Designing a minibinder against GreB

The target is transcription elongation factor GreB from Piscirickettsiaceae.

Target sequence: MNYITQEGFYRLTEELSFLWKTKRPEIVRAISTAAAEGDRSENAEYIYRKKELRETDRKIRYLERHLKDINVVRDKPRQRDKVFFGAYVLLEDEDGQQKQYRIVGGIEARGEENEISVKSPVAQALIGKLLDQDVEVLLPDNRKIHYTILDIKY

Starting binder sequence: GDEDEDKAMAKLLQAIFKNAIKQLANADTSQGKAYQRQLTLEFKAHMEKYKPYFDKKQWAELMTAVDAVLKKYQ

Co-folded model of the target and the binder:
Amino acid sequence: MNYITQEGFYRLTEELSFLWKTKRPEIVRAISTAAAEGDRSENAEYIYRKKELRETDRKIRYLERHLKDINVVRDKPRQRDKVFFGAYVLLEDEDGQQKQYRIVGGIEARGEENEISVKSPVAQALIGKLLDQDVEVLLPDNRKIHYTILDIKY
Amino acid sequence: GDEDEDKAMAKLLQAIFKNAIKQLANADTSQGKAYQRQLTLEFKAHMEKYKPYFDKKQWAELMTAVDAVLKKYQ
Repeated sequence: MNYITQEGFYRLTEELSFLWKTKRPEIVRAISTAAAEGDRSENAEYIYRKKELRETDRKIRYLERHLKDINVVRDKPRQRDKVFFGAYVLLEDEDGQQKQYRIVGGIEARGEENEISVKSPVAQALIGKLLDQDVEVLLPDNRKIHYTILDIKY
Repeated sequence: GDEDEDKAMAKLLQAIFKNAIKQLANADTSQGKAYQRQLTLEFKAHMEKYKPYFDKKQWAELMTAVDAVLKKYQ
């Protein structure tokens, strides 16, 4: 069962619409214009736009497959001192450095926004843990990271 | 053409929105109905952005479904 935050659901539905109604038609028109202007095998614009169309279509299919059956998590949990999907979790490592993550669905996760997939090693170690709890994260390369959960917000 | 693209998009969005409406209809109201009503209104406003993709029958079905959820949460 795949989950998405409400914010992610709205954002990705808007992205799907933009790709389908605005971006894809623009790419198709650009391909047609480039095709009319000459030899297609030597036309960098034609080649580039064909690649862009394939990438756009791949993303449309990806969003379609995931969004039509996805579980949108809208409610905040009753127990606020426990880590569930959608939580903002403030962590402190062994060096006293603090970091905040938001646990979200894989399809919506943006690394630059400190969002981590619920399926990631860090998120999996955090799910079900309590405020102030020490958590050990086992990384895929068998290294271990230790965190303390300093705060949990919804 | 444009009609075929709109029909394909409407089919995708209809499945997405029907699933979301079902989830809203089955939400926990133990914290009161006002929060779920607010969430449903926000979803309805979001869904309305996509009205041009749908034919009248498809749109009426979606609106009937979401309005029933709003009535449930009055």

All structures and binding outcomes here are computer predictions, not measurements.

1. What happens when binder isoleucine 16 changes to glutamate? Prediction: The effect is strongly negative, and the starting design stays. In the binder's first helix, Ile16 rests against target Phe9, Leu67 and Lys68. Glutamate keeps Phe9, meets target Val72 and forms a salt bridge with target Arg74, but it leaves Leu67 and Lys68, and other contacts along the helix disappear. A charge probably suits this largely nonpolar patch poorly.

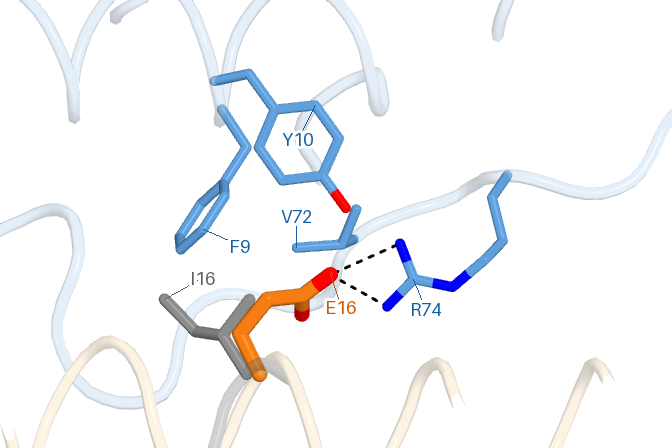
Isoleucine 16 (gray) to glutamate (orange), with target Phe9, Tyr10, Val72 and Arg74 (blue) and the old binder overlaid on the new pose. Only one of the repeated predictions is pictured each time, with dashes for its possible hydrogen bonds; the text goes by what most predictions agree on, which may be fewer bonds.

2. How does the binder respond to changing leucine 24 to proline? Prediction: This has a large negative effect and is dropped. Leu24, late in the first helix, lies against target Arg74, while the mutant cannot be placed reliably on the target. Proline lacks the backbone hydrogen that helices use for bonding, so it may distort this stretch.

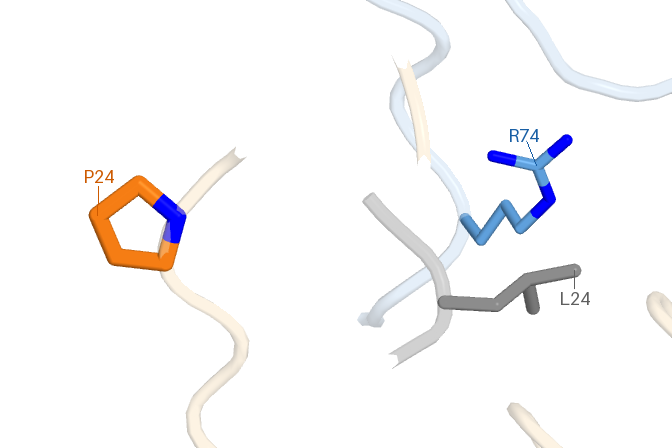
Leucine 24 to proline beside target Arg74, with the mutant overlaid on the earlier pose.

3. What if the binder changes isoleucine 16 to tryptophan, alanine 20 to tryptophan and tyrosine 35 to phenylalanine? Prediction: Together they are strongly negative, and none is kept. Originally, Ile16 and Ala20 both touch target Phe9, and Tyr35, in the binder's second helix, hydrogen bonds to the backbone of target Arg74. No dependable arrangement emerges for the mutant. Two bulky rings one turn apart may crowd the interface, though no single change can be blamed.

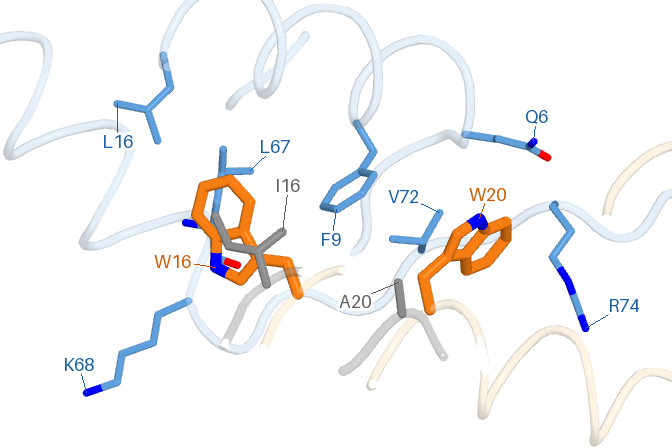
Isoleucine 16 and alanine 20 to tryptophan, with target residues including Phe9, Leu67, Lys68 and Arg74.

4. Does changing binder glutamine 23 to methionine matter? Prediction: The effect is negative, so glutamine stays. From the first helix, Gln23 hydrogen bonds to target Arg74 and the backbone of target Ile70 and Val72. Methionine retains only a contact with target Asn71. Losing the amide's bonds plausibly costs this version of the binder an anchor.

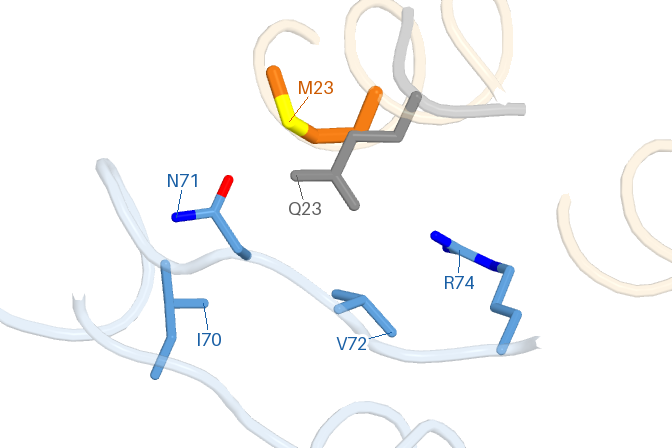
Glutamine 23 to methionine, with target Ile70, Asn71, Val72 and Arg74.

5. What about glutamine 31 to valine, in the binder's loop? Prediction: The result is neutral, and the change is set aside. Gln31 only grazes target Lys76 and Arg78, and valine just brushes Arg78. Some contacts appear elsewhere, but neither side chain seems to contribute much here.

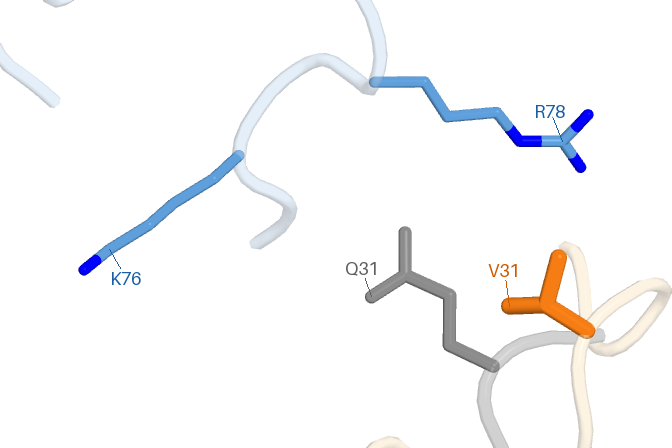
Glutamine 31 to valine near target Lys76 and Arg78.

6. How does asparagine 19 to glutamine fare in the binder's first helix? Prediction: It makes no appreciable difference, so asparagine remains. Both residues hydrogen bond to the backbone of target Ile70. The longer amide apparently does the same job as the shorter one.

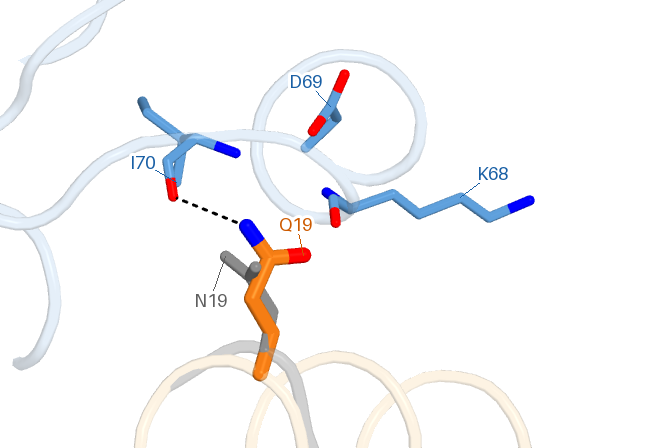
Asparagine 19 to glutamine, with target Lys68, Asp69 and Ile70.

7. What follows from changing binder alanine 27 to glycine? Prediction: The effect is neutral, and glycine is not adopted. Neither residue at this loop position has a lasting contact with the target. Elsewhere, binder Leu12 gains packing with target Leu16, while binder Asp28 comes near the like charge of target Asp75. Such shifts may cancel or simply matter little.

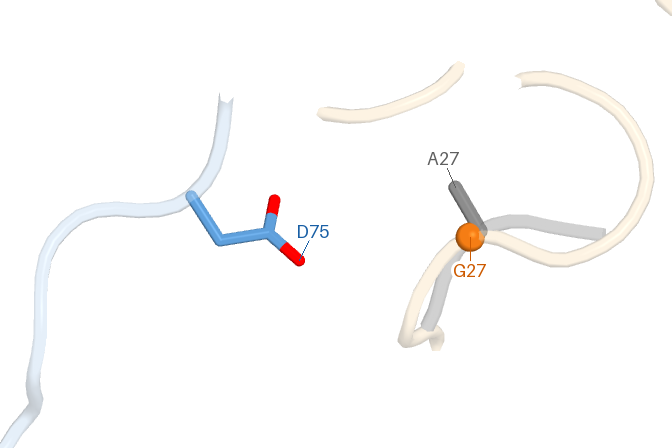
Alanine 27 to glycine near target Asp75.

8. Does threonine 40 to isoleucine, in the binder's second helix, make a difference? Prediction: This mutant comes out level, leaving the start as the best design so far. Neither side chain steadily engages the target. Binder Ser30, Tyr35 and Gln36 lose their hydrogen bonds to the target, and the contacts do not explain why that costs so little.

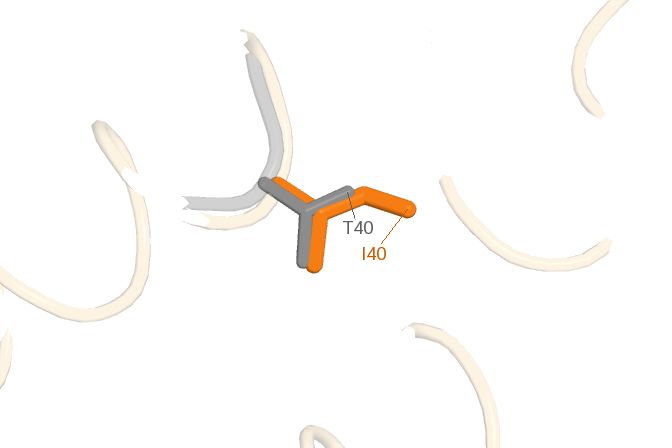
Threonine 40 to isoleucine, with no target residue close enough to show.

9. What does changing binder isoleucine 16 to arginine do? Prediction: Its effect is negative, and isoleucine stays. Arginine still touches target Phe9 and Lys68 and adds hydrogen bonds to the backbone of Lys68 and Ile70, but gives up Leu67. Binder Glu5 and Met9 also lose contact with target Trp20. Arginine's long carbon stem may replace only part of isoleucine's fit.

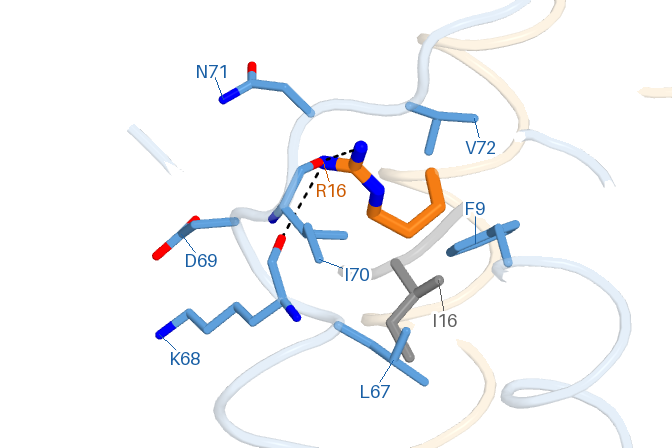
Isoleucine 16 to arginine, with target residues including Phe9, Leu67, Lys68 and Ile70.

10. How does the binder fare with isoleucine 16 to leucine, tyrosine 35 to histidine and histidine 46 to valine? Prediction: The combination is negative and is discarded. The binder sits differently on the target. Position 16 moves from the target's Phe9 patch to Thr13, Leu16 and Ser17. Position 35 trades its bond to target Arg74 for a faint contact with Arg61, and position 46, in the second helix, leaves target Tyr10, Thr13 and Glu14 for Glu64 and Leu67. Which change drives the move is unknown.

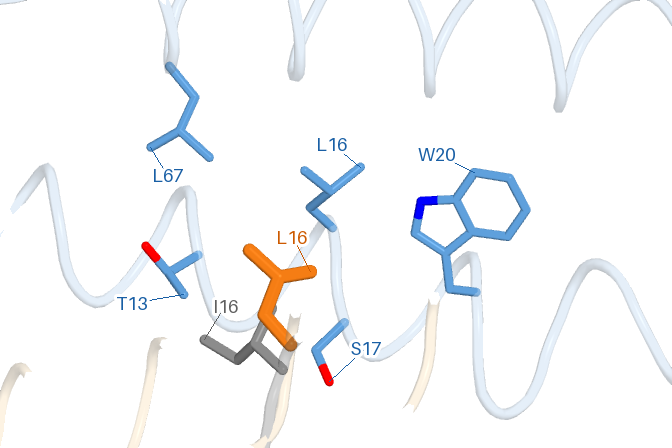
Isoleucine 16 to leucine, with target Thr13, Leu16, Ser17, Trp20 and Leu67 and the old binder overlaid on the new pose.

11. What happens when binder alanine 20 changes to glutamine? Prediction: The effect is positive, and this mutant becomes the best design so far. From the first helix, alanine reaches only target Phe9. Glutamine keeps that contact, adds target Val72, and hydrogen bonds to target Arg74 and the backbone of Ile70. A slender side chain with a polar tip seems to suit a spot where nonpolar surface borders bonding partners.

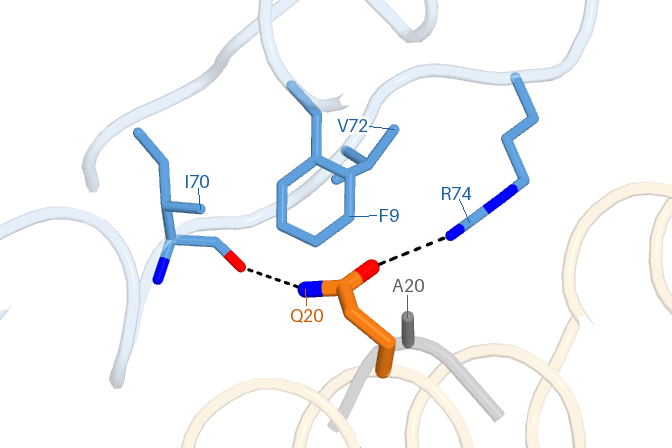
Alanine 20 to glutamine, with target Phe9, Ile70, Val72 and Arg74.

12. With Gln20 in place, what comes of changing binder leucine 13 to valine, glutamine 23 to glutamate and tyrosine 50 to phenylalanine? Prediction: The net effect is neutral, and the set is left behind. Position 13 loses a marginal contact with target Thr13. Glu23 gives up the bonds to the backbone of target Ile70 and Val72, perhaps tolerably because binder Gln20 now holds that region. In the second helix, Phe50 keeps tyrosine's packing with target Thr13 and Ser17, and lies against Glu14 instead of bonding to its backbone.

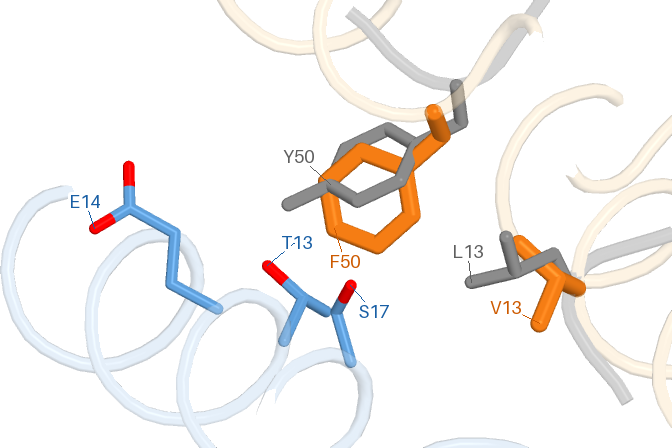
Tyrosine 50 to phenylalanine and leucine 13 to valine, with target Thr13, Glu14 and Ser17.

13. What about phenylalanine 17 to threonine, in the binder's first helix? Prediction: A negative effect leaves phenylalanine in place. Its ring touches target Thr13, whereas threonine makes no stable target contact. Binder Ile16 and Asn19 also lose their packing with target Lys68, which suggests that the large ring helps seat the helix.

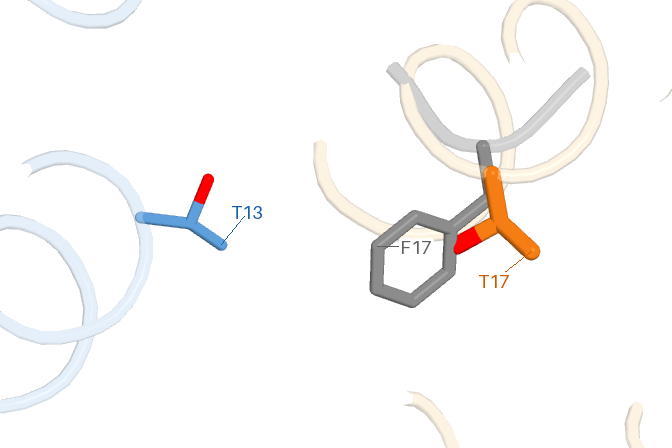
Phenylalanine 17 to threonine beside target Thr13.

14. How does phenylalanine 43 to tryptophan play out in the binder's second helix? Prediction: It is neutral and is not carried forward. Phenylalanine skims target Phe9, Tyr10 and Arg74, while tryptophan settles against Phe9 and Tyr10. However, binder Asn19 loses its bond to the backbone of target Ile70, possibly offsetting the extra aromatic contact.

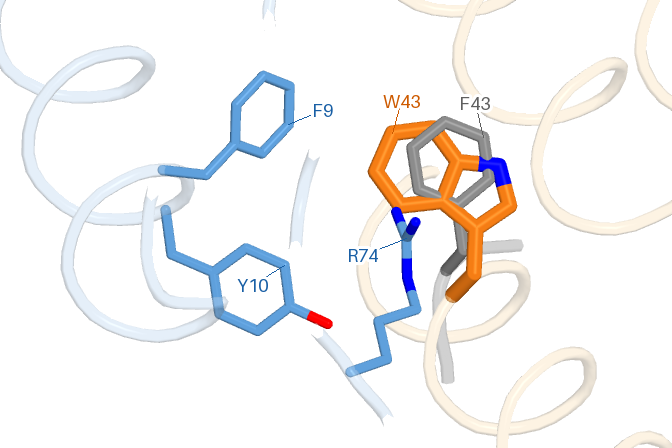
Phenylalanine 43 to tryptophan, with target Phe9, Tyr10 and Arg74.

15. Does changing binder alanine 15 to serine matter? Prediction: The effect is negligible, and alanine stays. This first-helix residue rests against target Lys68, which the more polar serine only brushes. That small contact appears to be dispensable.

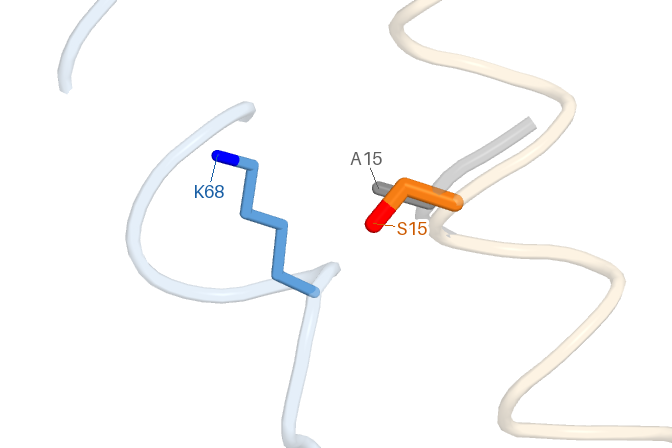
Alanine 15 to serine beside target Lys68.

16. What does leucine 39 to histidine do in the binder's second helix? Prediction: The change has a positive effect and joins Gln20 in the best design so far. Leucine lies against target Arg74. Histidine preserves this and adds a hydrogen bond to target Asp75, although binder Tyr35 loses its packing there. A side chain that combines packing with a polar group may suit this charged loop better than pure hydrocarbon does.

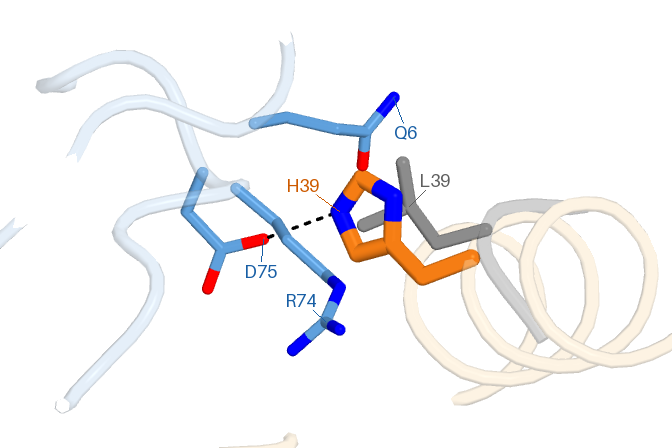
Leucine 39 to histidine, with target Gln6, Arg74 and Asp75.

17. What if the binder's second helix changes tyrosine 50 to phenylalanine, proline 52 to aspartate and tyrosine 53 to tryptophan? Prediction: The joint effect is positive, and all three enter the best design so far. Trp53 keeps tyrosine's hydrogen bond to target Ser17 and contact with Lys21, and adds packing against Ser17 and Trp20. Binder Phe50 again swaps a backbone bond for packing at target Glu14. Asp52 grazes target Lys21, where proline had no steady contact. The broader ring or the removal of a helix proline could help, but neither is tested alone.

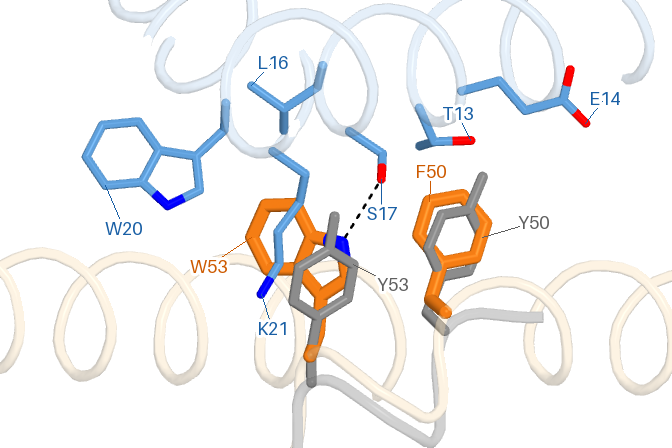
Tyrosine 50 to phenylalanine and tyrosine 53 to tryptophan, with target residues including Thr13, Glu14, Ser17, Trp20 and Lys21.

18. How does the binder respond to leucine 24 to tyrosine, serine 30 to leucine and phenylalanine 43 to glutamine? Prediction: Taken together they are negative, so none is retained. Tyr24 keeps the contact with target Arg74 and bonds to target Gln6, and position 43 keeps its backbone bond to target Tyr10. In the binder's loop, Leu30 replaces serine's hydrogen bonds to target Arg78 with packing. Binder Gln20 also loses its bonds to target Ile70 and Arg74. These polar losses may outweigh the gains, though the cause cannot be assigned to one change.

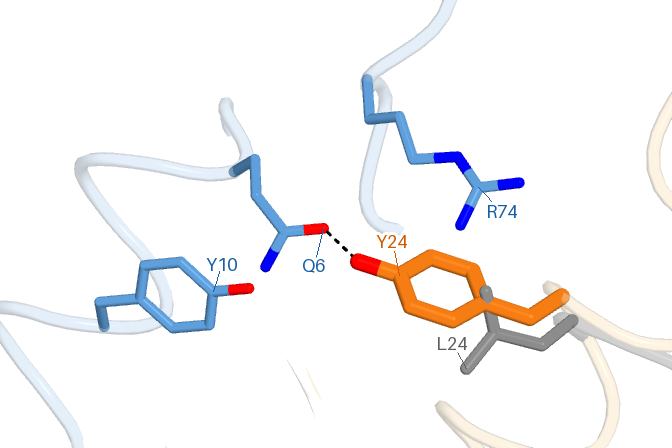
Leucine 24 to tyrosine, with target Gln6, Tyr10 and Arg74.

19. What follows from changing binder histidine 39 to lysine? Prediction: The outcome is neutral, and histidine remains. Lysine lies against target Arg74 but lacks histidine's hydrogen bond to target Asp75. That particular bond therefore seems unnecessary, and polar character near this loop may be what counts.

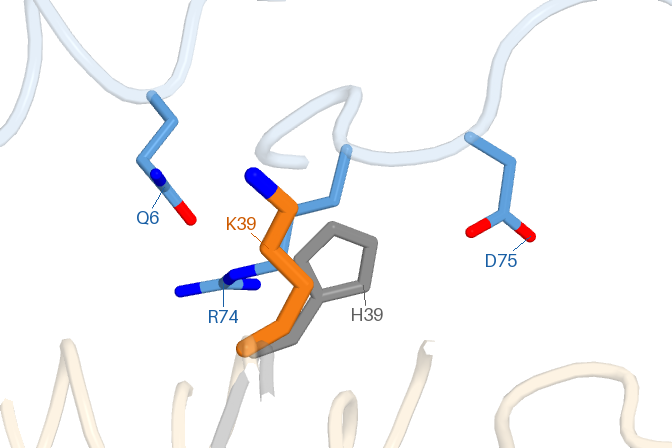
Histidine 39 to lysine, with target Gln6, Arg74 and Asp75.

The best design overall is mutant 17, which carries alanine 20 to glutamine, leucine 39 to histidine, tyrosine 50 to phenylalanine, proline 52 to aspartate and tyrosine 53 to tryptophan. Relative to the start, the predicted effect is strongly positive, and the interface is modelled with confidence.

Final binder sequence: GDEDEDKAMAKLLQAIFKNQIKQLANADTSQGKAYQRQHTLEFKAHMEKFKDWFDKKQWAELMTAVDAVLKKYQ

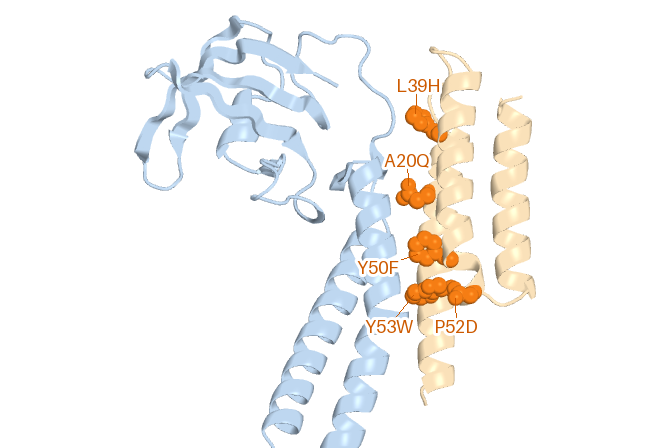
The final complex, with the target pale blue, the binder pale orange and side chains that differ from the start as orange spheres.

So what does GreB want from a binder? Along the binder's first helix, the predictions favor nonpolar packing from Ile16 against target Phe9 and Leu67, a large ring at position 17, and Leu24 against target Arg74. They favor glutamine at binder position 20, where it both packs and hydrogen bonds. Binder Gln23 adds bonds to the target backbone, though these may matter less once Gln20 is present.

Along the second helix, the predictions favor a polar side chain that can also pack at position 39, either histidine or lysine, beside target Arg74. They also favor binder Phe50, Asp52 and Trp53 as a set, with the two rings covering the target helix from Thr13 to Lys21. The changes tried singly at binder positions 15, 19, 27, 31, 40 and 43 make little predicted difference.

The predictions argue against glutamate or arginine at binder position 16, threonine at 17, methionine at 23 and proline at 24. Paired tryptophans at 16 and 20 also deserve caution, as do combinations that disturb the hydrogen bonds of binder Gln20 and Ser30, although both warnings come from mutants with several changes.